Tuning a nanobody against exocyst subunit EXOC6/Sec15

The target was an exocyst complex subunit EXOC6/Sec15 C-terminal domain-containing protein from Euteleosteomorpha: MMFEMREQYGEILLKKWNLTFRQVLDQDNFSPIPVATEEEYRQFTSQFPFQDPELDKLPFPKKLPFSEFVPRVYSQLKEFIYACLKYYEDLHLRYASTHTHTHTHTHTYNI

The starting nanobody, numbered sequentially along its chain, was: QVQLVETGGGLVQAGGSLRLSCATSGFLVRFYDMGWYRQAPGKERELVASITSGGGTNYADSVKGRFTISRDNAKNTISLEMNSLKPDDTAVYYCNIINSLTPLFDNWGQGTQVTVSS

All structures and binding outcomes here are computed predictions, and none was measured in an assay.

With F31W and T102D in place, the binder was predicted to outbind the starting design. In CDR1, F31 had packed against the target's F44, E68, P71 and R72. Tryptophan extended the packing to Q47 and S75 and hydrogen-bonded to E68, something its ring NH allows and phenylalanine's ring does not. In CDR3, D102 kept threonine's contact with target A83 but lost F80, while the neighboring L101 gained target W17, Q76 and F80. The substitutions shared the credit, and this variant became the incumbent.

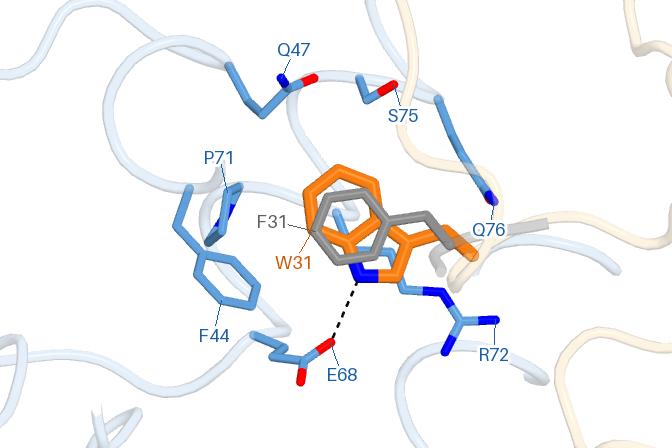
F31W near target F44, Q47, E68, P71 and R72, with the old side chain gray, the new one orange and target residues blue. Dashes in these pictures mark polar contacts in a single prediction; a bond that most other predictions lack is treated as absent in the text.

The binder was next changed by Y32L in CDR1, and what followed for predicted binding was severe impairment. Y32 had hydrogen-bonded to target S75 and packed against Q76. With leucine, no reliable binding pose emerged, which suggests that this polar patch needed tyrosine's hydroxyl, its ring or both.

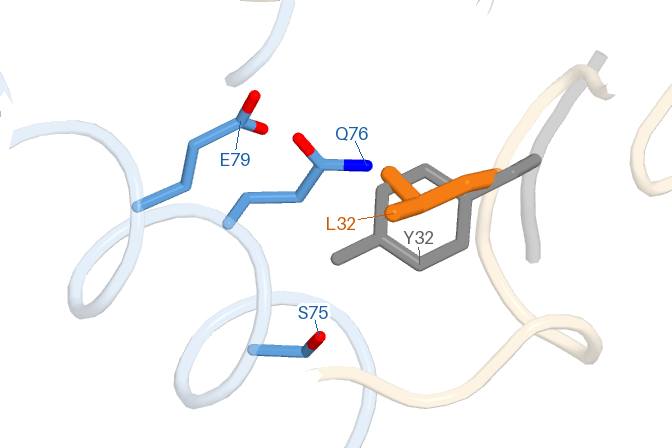
Y32L beside target S75, Q76 and E79.

Introducing L28D and P103F gave much looser predicted binding. L28, in CDR1, had rested on target Q43, F44 and Q47, and P103, in CDR3, on target Y9. The variant could not be placed with confidence. A charge against F44 could have been costly, as could exchanging a rigid proline for a bulky ring.

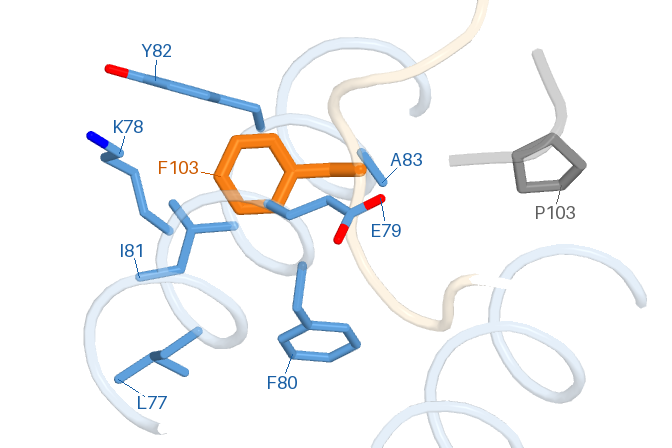
P103F, overlaid on the earlier design's pose, near target residues L77 through A83.

For L104V in CDR3, the computed call was that binding was sharply down. L104 had packed against target Y9, and the valine variant had no dependable pose. Valine is shorter and branches closer to the backbone, so it may have fallen short of the target or altered the loop.

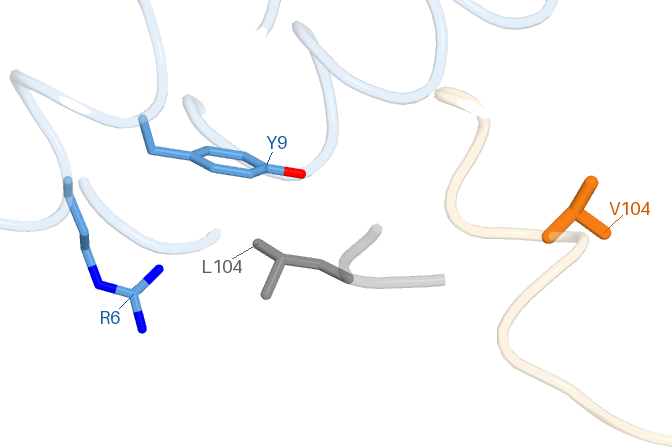
L104V, overlaid on the earlier design's pose, near target R6 and Y9.

In silico, the S53F variant's affinity declined steeply relative to the incumbent. This CDR2 serine had hydrogen-bonded to target Q27. Phenylalanine cannot replace that bond and probably crowded a spot suited to a small polar group, and the binding mode became uncertain.

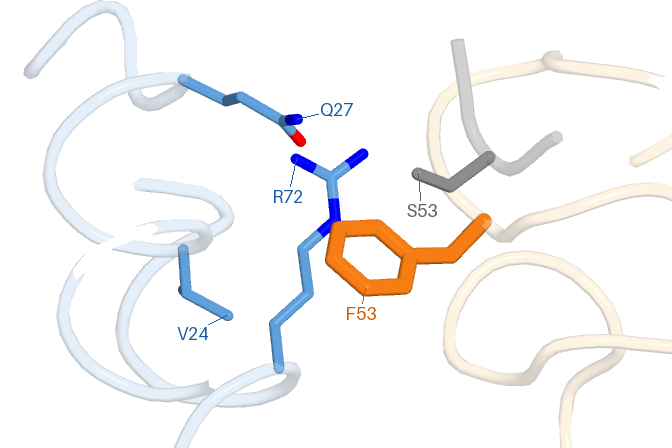
S53F beside target V24, Q27 and R72.

With R30L and L101Y in place, the binder was predicted to underperform the incumbent by a wide margin. In CDR1, R30 had packed on target F44 and formed a salt bridge with E68, while L101 had lain against target K16, W17, Q76 and F80. No convincing complex formed. Leucine cannot make the salt bridge, and tyrosine brought a hydroxyl to a partly hydrophobic patch, so either could have been responsible.

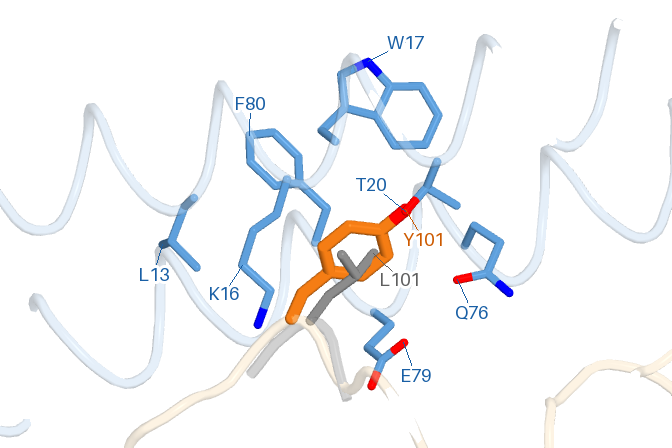
L101Y among target L13, K16, W17, T20 and F80.

Changing the binder by L28N and L101H led to heavy impairment of modelled binding. Both leucines had touched aromatic target residues, F44 for L28 and W17 and F80 for L101. More polar side chains plausibly suited those surfaces less well, but without a trustworthy pose their effects could not be separated.

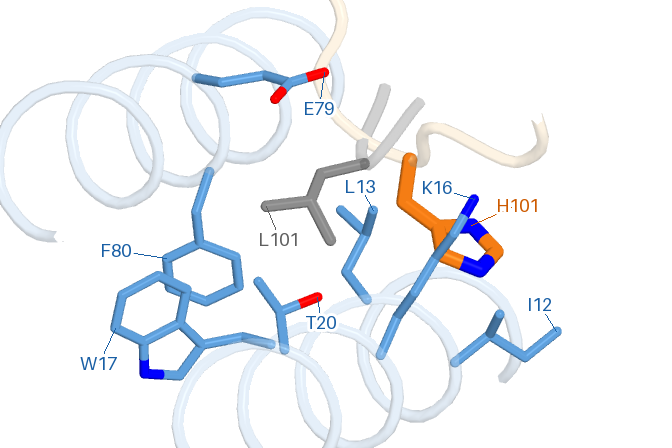
L101H, overlaid on the earlier design's pose, near target K16, W17, T20 and F80.

When N99A and L101W were introduced in CDR3, the prediction was far looser binding. N99 had no consistent target contact, though it may have supported the loop. Tryptophan may have been too large for leucine's place against target W17 and F80. The pose was too uncertain to test either idea.

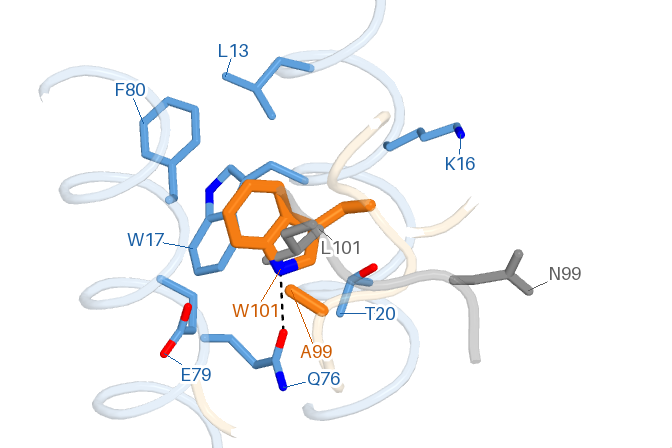
L101W and N99A, with target K16, W17, T20, E79 and F80.

The computed call for I97L and F105Y was that binding was up. Neither CDR3 position touched the target steadily, before or after. Elsewhere, S53 gained a hydrogen bond to target Q23, while W31 lost its backbone bond to target R72 and L101 lost target Q76. These contacts did not clearly explain the gain, which may have come through the loop's shape. The variant became the incumbent.

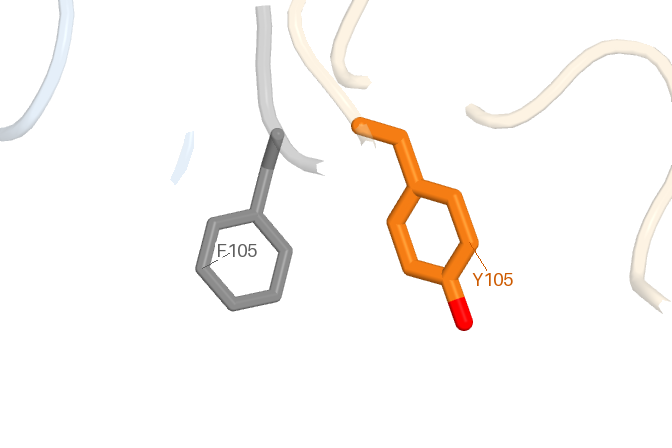
F105Y, with no target residue close enough to be drawn.

In silico, the affinity of the R30F and D33Y variant fell far below the incumbent's, and no credible pose remained. In CDR1, D33 had made no steady contact, whereas R30 had packed on target F44 and paired with E68. This was another failure without the arginine, hinting that its charge mattered, though again a second substitution clouded the cause.

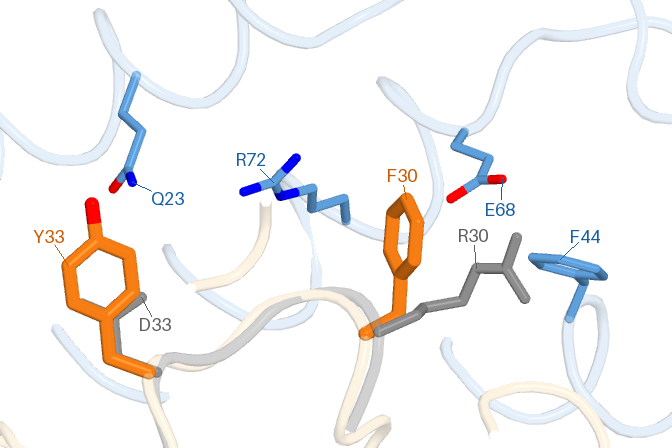
R30F and D33Y, overlaid on the earlier design's pose, near target Q23, F44, E68 and R72.

With Y32S and Y105I in place, the binder appeared to underperform the incumbent in the prediction. Serine lost tyrosine's hydrogen bond to target S75 and its packing on Q76, while position 105 stayed clear of the target. L28 also lost target F44, and W31 lost S75. Taken with Y32L, this suggested that position 32 needed both reach and a polar tip.

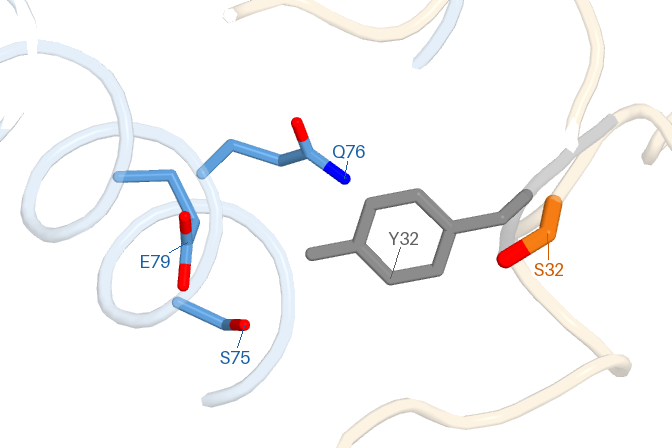
Y32S beside target S75, Q76 and E79.

The binder was then changed by W31Y and L101F, and the modelled result was impaired binding. Y31 still hydrogen-bonded to target E68 and packed on P71 and R72, but gave up F44, Q47 and S75. Its neighbor Y32 traded its bond to target S75 for one to E79. F101 kept leucine's packing on target K16, W17, E79 and F80 and added L13 and T20. Coverage thus shrank at position 31 and grew at 101.

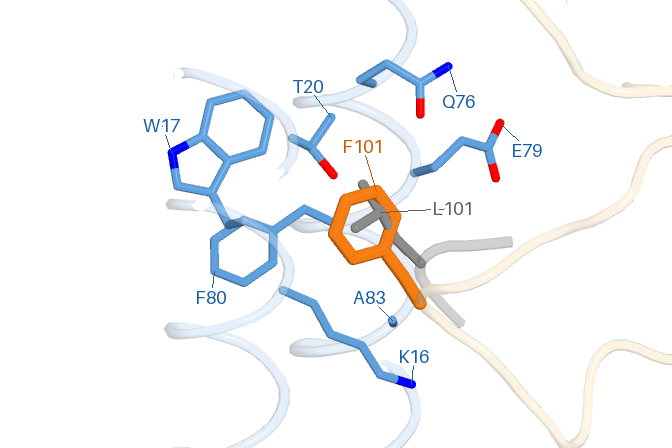
L101F among target K16, W17, T20, E79 and F80.

Introducing W31Q and P103V loosened predicted binding drastically, leaving no well-defined pose. Glutamine can donate a hydrogen bond, but lacks the broad ring that W31 had laid across target F44, Q47, P71, R72 and S75. Valine also replaced the proline that had touched target Y9, so the blame could not be assigned.

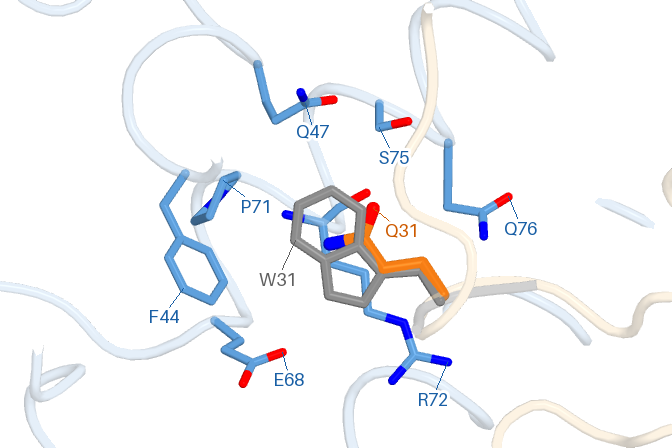
W31Q, overlaid on the earlier design's pose, near target F44, Q47, E68, P71 and R72.

For L101F with P103G, the computed call was that binding was flat. F101 added packing on target T20 but lost leucine's backbone bond to E79, and glycine gave up proline's contact with target Y9. Hydrogen bonds from S53 to target Q23 and from S100 to target E79 also disappeared. Gains and losses may have cancelled, and the incumbent stayed.

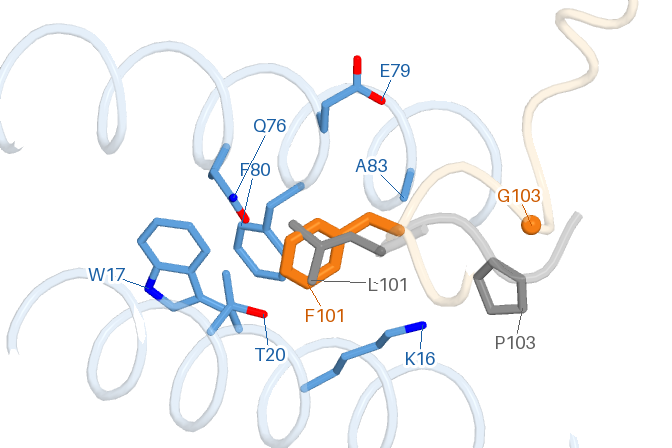
L101F and P103G, with target K16, W17, T20, E79 and F80.

In silico, the S100Y variant's affinity dropped far below the incumbent's. This CDR3 serine had hydrogen-bonded to target E79 and made a backbone bond to K16. Tyrosine retains a hydroxyl but holds it much farther out, and the lack of a settled pose suggested there was no room for its ring.

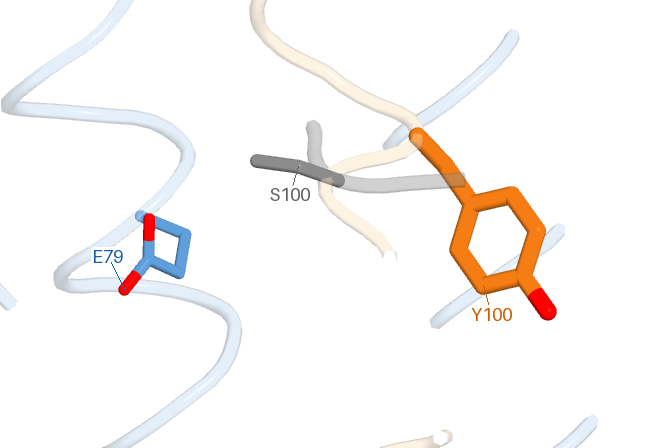
S100Y beside target E79.

With V29P in place, the binder was predicted to fall short of the incumbent. Neither residue at this CDR1 position contacted the target steadily, yet L28 lost target Q47, W31 lost S75, and Y32 lost its hydrogen bond to S75. Proline restricts the backbone and probably bent the loop enough to unseat its neighbors.

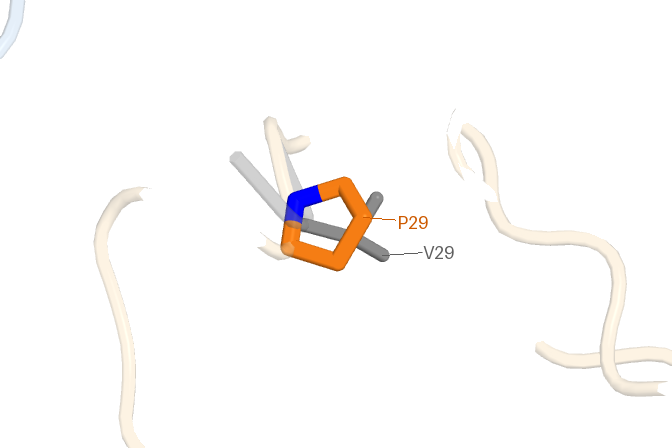
V29P, with no target residue near enough to be shown.

Changing the binder by L28F impaired predicted binding. Phenylalanine touched the same target residues as leucine, Q43, F44 and Q47, but the pose shifted. L101 gained target A83 and K86, and D102 formed a salt bridge with target K78, while R30, W31 and Y32 lost packing on target F44, S75 and Q76 respectively. The larger ring seems to have levered CDR1 out of position.

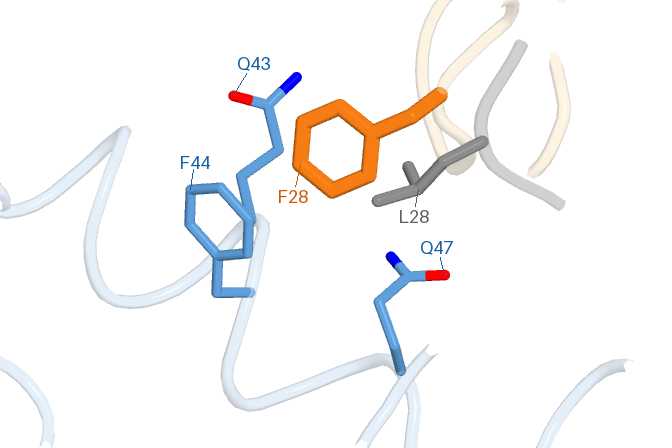
L28F against target Q43, F44 and Q47.

When L101F was introduced alone, the prediction was tighter binding. Phenylalanine kept the packing on target K16, W17, E79 and F80 and added T20, plausibly filling this aromatic patch better than leucine. Positions 100 and 101 lost their hydrogen bonds to target E79, but N99 gained one, and Y32 added packing on E79 and a bond to the backbone of target S75. This variant became the incumbent, and it implied that W31Y and P103G had each been a drag when paired with L101F.

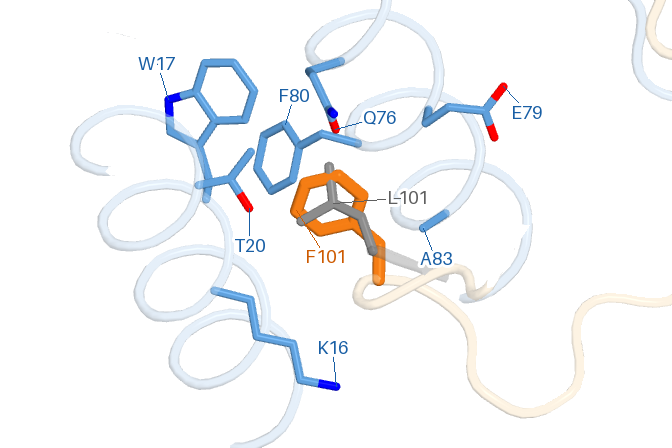
L101F against target K16, W17, T20, E79 and F80.

That variant was the best overall. It carried F31W, I97L, L101F, T102D and F105Y, had a confidently modelled interface, and was predicted to bind far better than the starting design. Its sequence was: QVQLVETGGGLVQAGGSLRLSCATSGFLVRWYDMGWYRQAPGKERELVASITSGGGTNYADSVKGRFTISRDNAKNTISLEMNSLKPDDTAVYYCNLINSFDPLYDNWGQGTQVTVSS

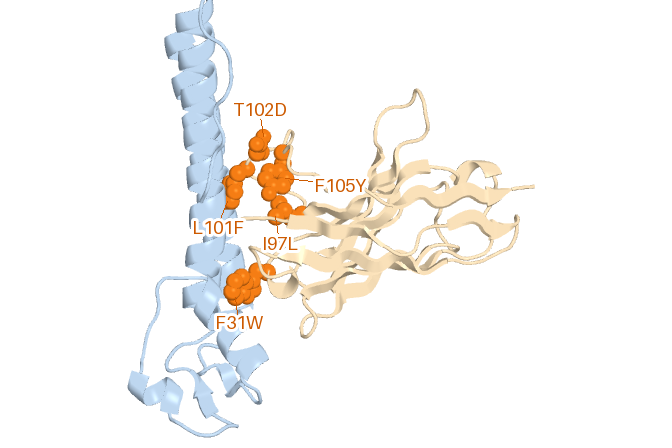
The whole final complex, with the target pale blue, the binder pale orange and side chains that differ from the start as orange spheres.

Against this helical target surface, the predictions favored an interface carried by CDR1 and CDR3. In CDR1 they favored leucine at 28 against target F44, arginine at 30 paired with E68, a broad tryptophan at 31 that could also hydrogen-bond to E68, and tyrosine at 32 reaching S75, Q76 and E79. In CDR3 they favored a plain aromatic ring at 101 against target W17 and F80, flanked by small polar residues: N99 bonded to target E79, S100 to K16, and D102 formed a salt bridge with K86. A small polar residue at CDR2 position 53 suited target Q23 and Q27, while the backbone of framework residues N73 and A74 bonded to target Q43.

The predictions disfavored bulky rings at 28, 53 and 100, proline at 29, and smaller side chains at 31, 32 and 104, and they leaned toward keeping P103. Polar residues at 28, the loss of R30, and tyrosine, histidine or tryptophan at 101 also look best avoided, although each was tested only alongside another substitution.